Mutations in a nanobody designed against an ABM domain-containing protein

The target was an ABM domain-containing protein: MIVRIAELEIDPDQIEAYGALLSEEIEASMRLEPGVIFLYALSVKGSRDKVRVIEGYADQAAYEAHLTTPHFLNYKTQTADMVRSLRLIETDPISLNAKNQI

The starting nanobody, numbered sequentially along its chain, was: QVQLQESGGGLVQAGGSLRLSCTTSGFPFEYLEMSWFRQAPGEEREFVGAIGLGSRWTDYADSVKGRFTISRDNAKNTFYLQMNSLKTEDTAVYYCAAAVWPDYRRASQVKYWGQGTQVTVSS

All structures and effects on binding are computed predictions, presumably reasonable but not measured.

The first variant changed arginine 56 to lysine in the binder's CDR2 loop, and the modelled interface was essentially unchanged. Arg56 had formed a salt bridge with target Asp11 while lying near the positive target Arg84, whereas Lys56 rested against target Asp81. Losing an attraction and a repulsion together may have evened out. The starting design remained the baseline.

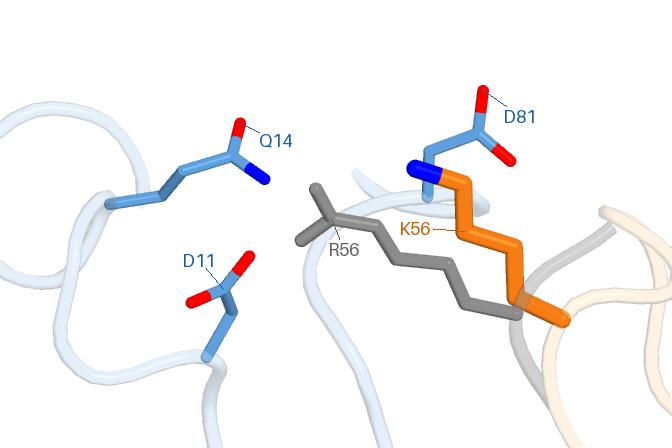
Arginine 56 to lysine near target Asp11, Gln14 and Asp81, with the old side chain gray, the new one orange and target residues blue. Here and below, any dashes link polar atoms that lie close in one sampled model; only those that persist from model to model count as bonds in the text.

Mutating tryptophan 57 to tyrosine, also in CDR2, left the modelled interface about as good as before. Trp57 had lain against target Val83, Arg84 and Ser85 and hydrogen-bonded to the Arg84 backbone. Tyr57 covered target Arg84 to Leu86, while binder Tyr104 lost contact with Leu86. Either aromatic ring apparently suited this strand, and the mutation was not kept.

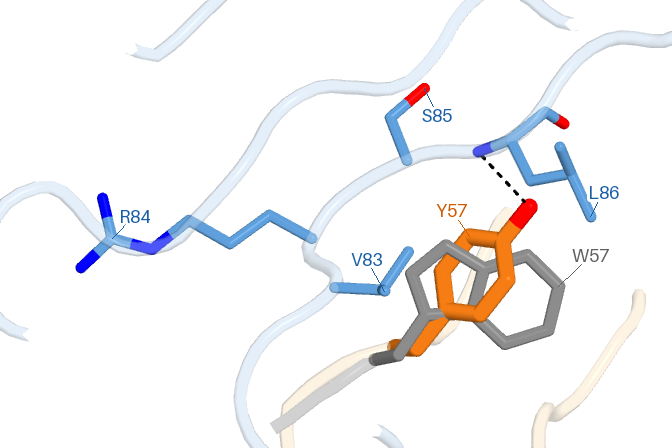
Tryptophan 57 to tyrosine beside target Val83, Arg84, Ser85 and Leu86.

With glutamate 30 to aspartate in CDR1 and leucine 53 to phenylalanine in CDR2, the modelled interface deteriorated. Glu30 had only grazed target Thr77, while Leu53 had packed against target Lys76 and Ala80. The variant could not be placed reliably on the target, so its contacts offered no explanation and neither mutation could be singled out.

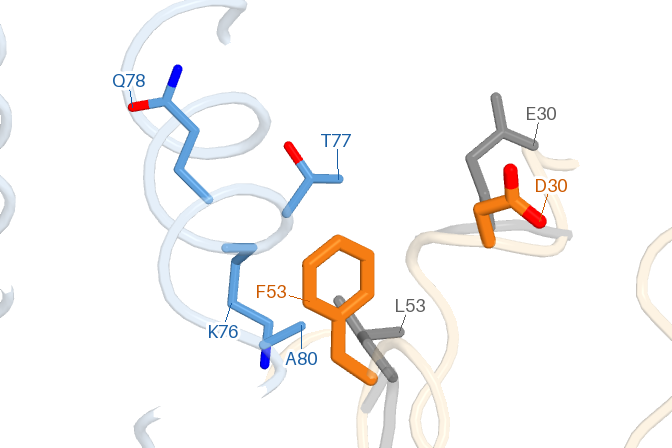
Leucine 53 to phenylalanine and glutamate 30 to aspartate, overlaid on the baseline pose near target Lys76, Thr77 and Ala80.

Tryptophan 57 to tyrosine was then paired with proline 102 to alanine in CDR3, and the modelled interface improved greatly. Tyr57 retained packing against target Val83 and Arg84, without the tryptophan's Ser85 contact or backbone hydrogen bond. Ala102, like the proline, only brushed target Leu86 and Leu88, so the contacts did not explain the gain. Since the tyrosine alone had been neutral, removing proline probably mattered, by itself or together with Tyr57, perhaps by relaxing the backbone next to binder Trp101. This variant became the baseline.

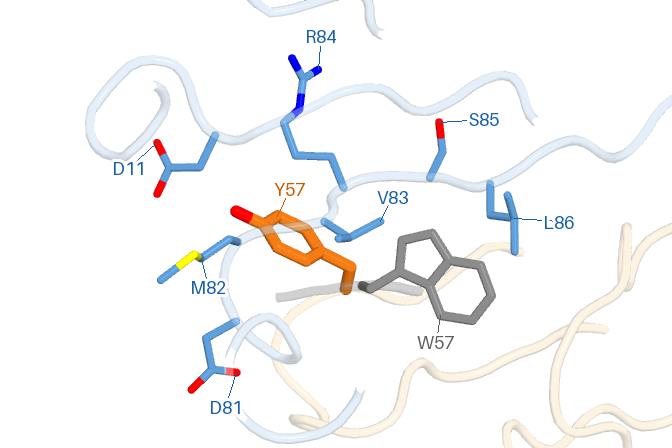
Tryptophan 57 to tyrosine with target Asp11 and the stretch from Asp81 to Leu86.

Combining tyrosine 57 to glycine with tryptophan 101 to methionine in CDR3 made the modelled interface worse. Trp101 had occupied a largely hydrophobic pocket of target Ala6, Tyr63, Leu67, Phe72, Tyr75, Leu86 and Leu88, hydrogen-bonding to target Glu55. Methionine reached only the leucines and Phe72, and Gly57 gave up the packing on target Val83 and Arg84. Binder Arg56 also lost its salt bridge, and new hydrogen bonds from binder Ser55 to the target backbone evidently did not compensate.

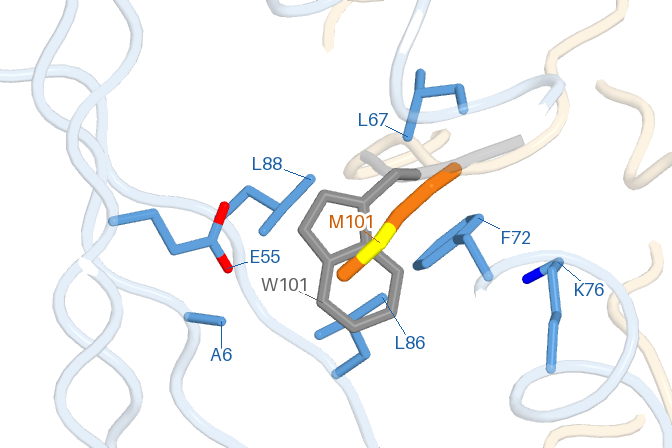
Tryptophan 101 to methionine among target Glu55, Leu67, Phe72, Leu86 and Leu88.

The next variant carried tyrosine 57 to tryptophan and tryptophan 101 to arginine, and its modelled interface deteriorated. Trp57 lay along target Arg84 to Leu86, leaving Val83. Arg101 formed a salt bridge with target Glu55 but lost the pocket contacts with Ala6, Tyr63, Tyr75 and Leu86. A charge pair may have been poor compensation for a buried ring, although position 57 could also have contributed.

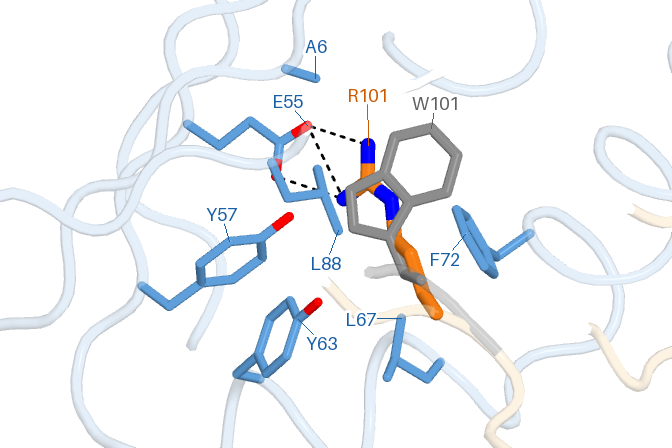
Tryptophan 101 to arginine among target Glu55, Tyr63, Leu67, Phe72 and Leu88.

Tyrosine 57 to phenylalanine, together with alanine 102 to tryptophan, also worsened the modelled interface. Phe57 held on to target Arg84 but not Val83, and binder Arg56 lost its hydrogen bond to the target Asp81 backbone. Although binder Val100 gained contact with target Phe72, Trp102 still only skimmed target Leu86 and Leu88, suggesting that its bulk found no useful space to fill.

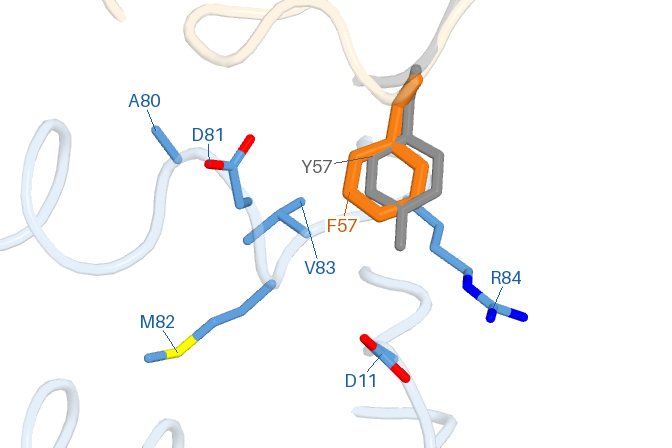
Tyrosine 57 to phenylalanine near target Asp11, Asp81, Val83 and Arg84.

After glycine 54 to serine in CDR2 and valine 100 to isoleucine in CDR3, the modelled interface held level. Ser54 turned a marginal contact with target Asp81 into a hydrogen bond, and binder Phe27 and Tyr57 gained contacts with target Thr68 and Asp81, respectively. Ile100 preserved the valine's bond to target Lys76, which used the binder's backbone and so may have been insensitive to the side chain. The added contacts brought no clear benefit, and the baseline stood.

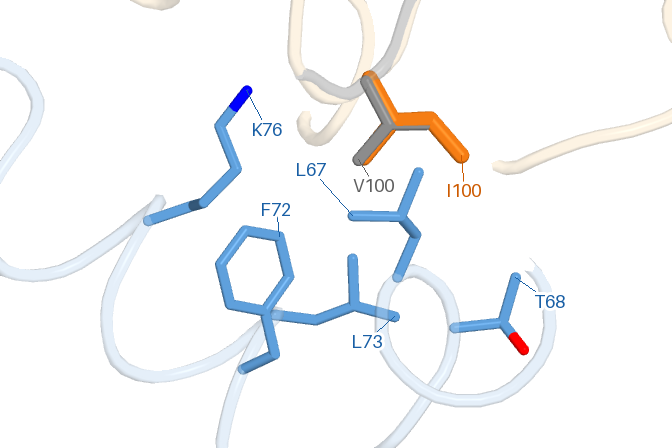
Valine 100 to isoleucine near target Leu67, Phe72, Leu73 and Lys76.

Glycine 54 to leucine, with glutamine 109 to histidine in CDR3, caused the modelled interface to deteriorate sharply. Leu54 pressed against target Ala80 and Asp81, which glycine had scarcely reached, and binder Arg56 switched its salt bridge from target Asp11 to Asp81. His109 touched target Leu88 but lacked the glutamine's hydrogen bond to that residue's backbone. Either crowding in CDR2 or the missing bond could have been responsible.

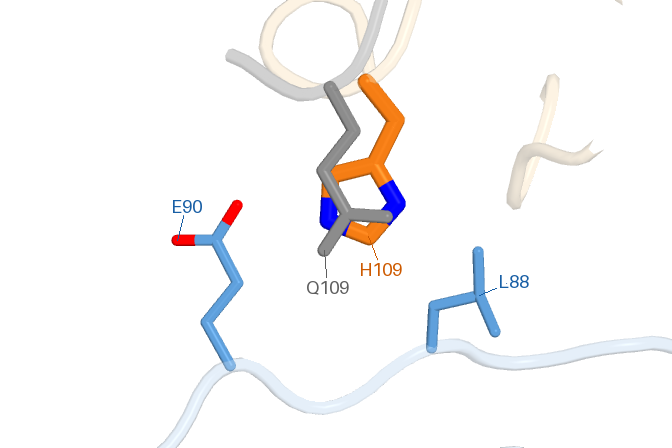
Glutamine 109 to histidine beside target Leu88 and Glu90.

When glutamate 33 to tyrosine in CDR1 accompanied leucine 53 to phenylalanine, the modelled interface became much worse. Tyr33 traded the salt bridge with target Lys76 for packing on target Leu86, while Phe53 met target Lys76 and Ala80 as leucine had. The lost charge pair was a plausible cause, but a cost from the larger ring at 53 could not be excluded.

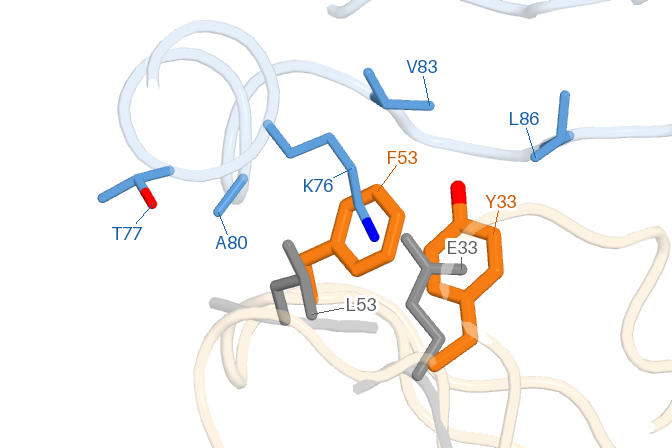
Leucine 53 to phenylalanine and glutamate 33 to tyrosine near target Lys76, Ala80 and Leu86.

A variant with glutamate 30 to serine and arginine 56 to tyrosine showed a large deterioration of the modelled interface. Position 30 stayed at the fringe, near target Thr77. Tyr56 still lay against target Asp81 but made neither the arginine's bond to that backbone nor its salt bridge with target Asp11, and binder Tyr57 slipped off target Val83. A neutral ring probably suited this acidic patch less well.

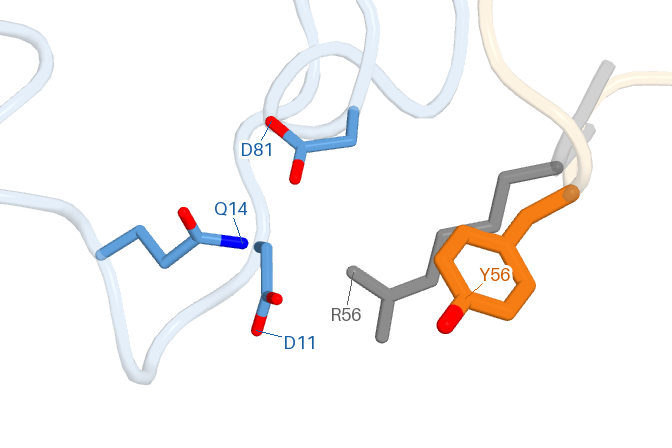
Arginine 56 to tyrosine near target Asp11, Gln14 and Asp81.

The single mutation of glutamine 109 to asparagine markedly worsened the modelled interface. Gln109 had hydrogen-bonded to the backbone of target Leu88, whereas Asn109 bonded to target Glu90 instead. Both side chains end in an amide, but asparagine is one methylene shorter, which suggested that reaching the strand's backbone was important.

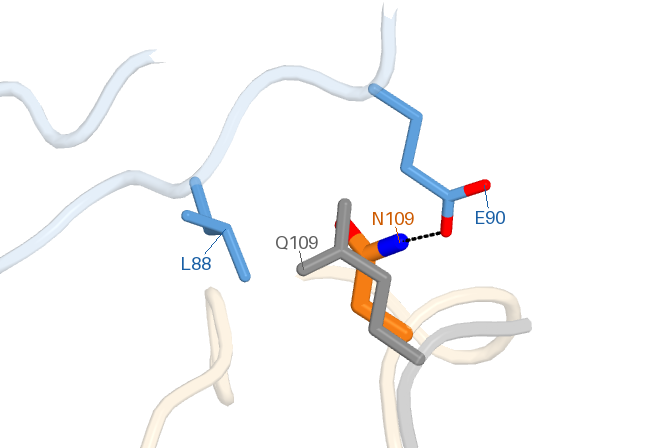
Glutamine 109 to asparagine beside target Leu88 and Glu90.

Changing glycine 52 to serine in CDR2 improved the modelled interface. Glycine had made no consistent target contact, serine only grazed target Ala80, and binder Asp103 lost its packing on target Leu88. These contacts did not account for the gain, though serine may have steadied the loop by restricting its backbone. Ser52 was carried forward in the baseline.

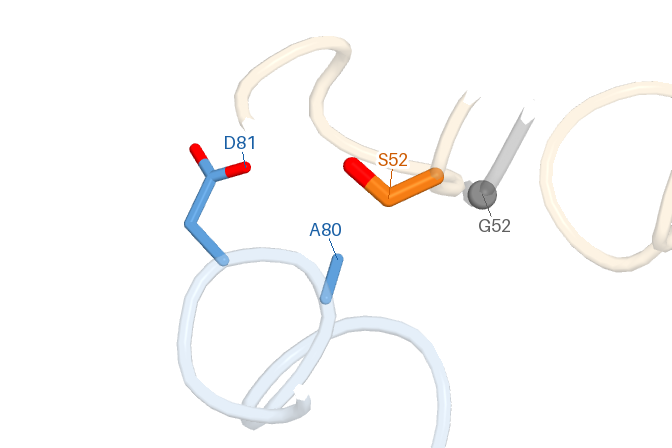
Glycine 52 to serine near target Ala80 and Asp81.

With serine 55 to glycine in CDR2 and tyrosine 104 to tryptophan in CDR3, the modelled interface improved again. Position 55 remained in only faint contact with target Asp81. Tyr104 had lacked a stable partner, but Trp104 lay across target Arg84, Ser85 and Leu86 and made a main-chain hydrogen bond with Leu86. Binder Tyr31, Gly54 and Asp103 gained hydrogen bonds to target Lys76, Ala80 and Leu88, respectively, while Arg56 lost its bond to target Asp81 and Trp101 its contact with target Tyr75. The larger ring may have seated CDR3 along the strand, and glycine may have helped CDR2 turn. Both mutations entered the baseline, their effects unseparated.

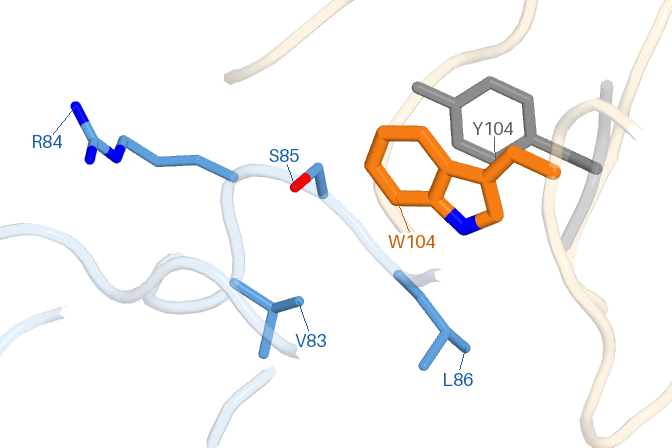
Tyrosine 104 to tryptophan beside target Val83, Arg84, Ser85 and Leu86.

Arginine 56 to serine and tryptophan 101 to tyrosine together degraded the modelled interface severely. Ser56 hydrogen-bonded to target Asp81, but the salt bridge with target Asp11 was gone. Tyr101 kept the pocket contacts and the bond to target Glu55, yet binder Val100 left target Leu67, and binder Tyr31 and Trp104 lost their backbone hydrogen bonds. The missing charge, the smaller ring or both may have unsettled the neighbouring loops.

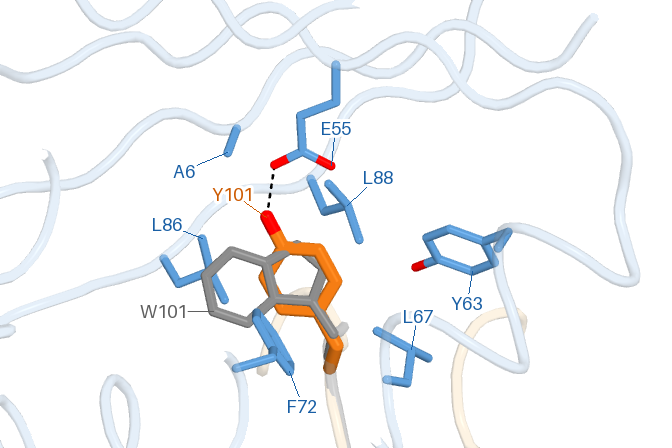
Tryptophan 101 to tyrosine among target Glu55, Tyr63, Leu67, Phe72, Leu86 and Leu88.

Introducing tyrosine 31 to tryptophan in CDR1 alongside tryptophan 101 to arginine led to a steep deterioration of the modelled interface. Trp31 retained target Leu73 but lost the Thr77 contact and the bond to Lys76. Arg101 again paired with target Glu55, while shedding contacts with Tyr63, Phe72 and Leu86, and binder Asp103 detached from target Leu88. This was consistent with a pocket that preferred aromatic bulk to charge.

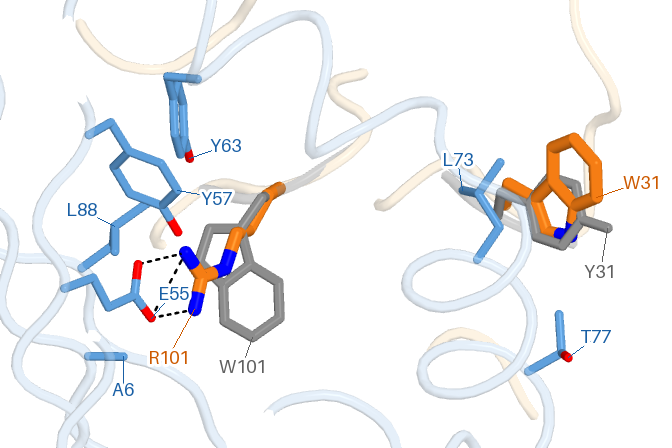
Tryptophan 101 to arginine and tyrosine 31 to tryptophan near target Glu55, Tyr63, Leu73, Thr77 and Leu88.

Glutamate 33 to alanine plus leucine 53 to tyrosine left the modelled interface far worse. Ala33 lost the salt bridge with target Lys76 and found no other partner. Tyr53 kept the leucine's packing and added a hydrogen bond to target Thr79, but binder Gly54 and Tyr57 lost their bonds to target Ala80 and Asp11. As before, removal of the acid could not be separated from placing a ring at 53.

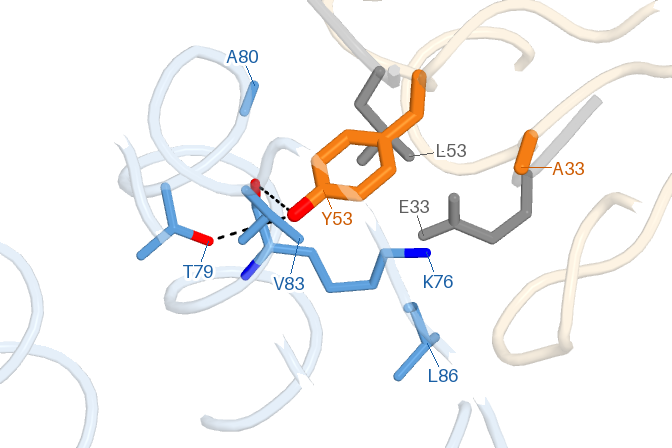
Leucine 53 to tyrosine and glutamate 33 to alanine near target Lys76, Thr79 and Ala80.

In a variant bearing tyrosine 31 to isoleucine and tryptophan 101 to leucine, the modelled interface deteriorated greatly. Ile31 touched target Leu73 and Lys76 but lost the hydrogen bond and the Thr77 contact. Leu101 reached target Leu67, Leu86 and Leu88 but no longer Glu55, Tyr63 or Phe72, and binder Leu53 and Trp104 also lost packing. Hydrophobic character alone seemed insufficient to replace this pair of aromatic residues.

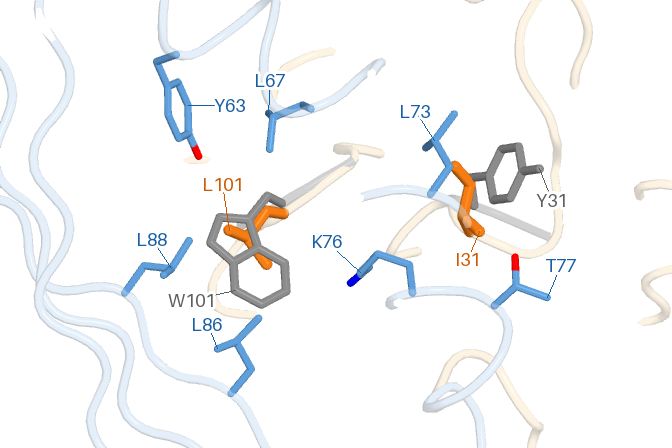
Tryptophan 101 to leucine and tyrosine 31 to isoleucine near target Tyr63, Leu67, Leu73, Lys76 and Leu88.

The best design carried glycine 52 to serine, serine 55 to glycine, tryptophan 57 to tyrosine, proline 102 to alanine and tyrosine 104 to tryptophan. Its interface was modelled with confidence and was greatly improved over the start.

Its sequence was: QVQLQESGGGLVQAGGSLRLSCTTSGFPFEYLEMSWFRQAPGEEREFVGAISLGGRYTDYADSVKGRFTISRDNAKNTFYLQMNSLKTEDTAVYYCAAAVWADWRRASQVKYWGQGTQVTVSS

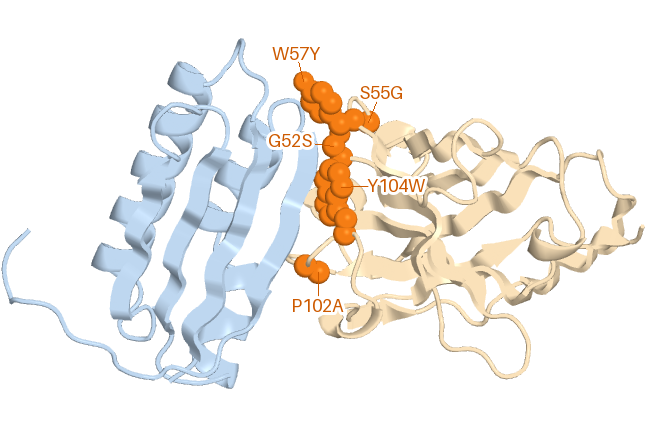
The whole final complex, with the target pale blue, the binder pale orange and side chains that differ from the start as orange spheres.

Overall, the predictions favored a binder with tryptophan at 101, filling the target pocket of Tyr63, Leu67, Phe72, Leu86 and Leu88 and bonding to Glu55. Along the target strand from Arg84 to Glu90, they favored aromatic packing from binder Tyr57 and Trp104, and hydrogen bonds to the target backbone from Asp103, Trp104 and Gln109. Binder Tyr31 and Leu53 covered the target surface from Leu73 to Ala80. Charges were complementary, with binder Glu33, Arg56 and Lys111 facing target Lys76, Asp11 and Glu64, although lysine was tolerated at 56 in the starting design and position 111 was never varied. Small residues at binder positions 52, 55 and 102 accompanied the gains, possibly through loop shape.

The predictions argued most directly against shortening Gln109 to asparagine. They also disfavored variants that replaced Trp101, removed the charge at 33 or 56, or added a ring at 53 or a bulky side chain at 54 or 102, though each of these changes was seen only alongside another mutation.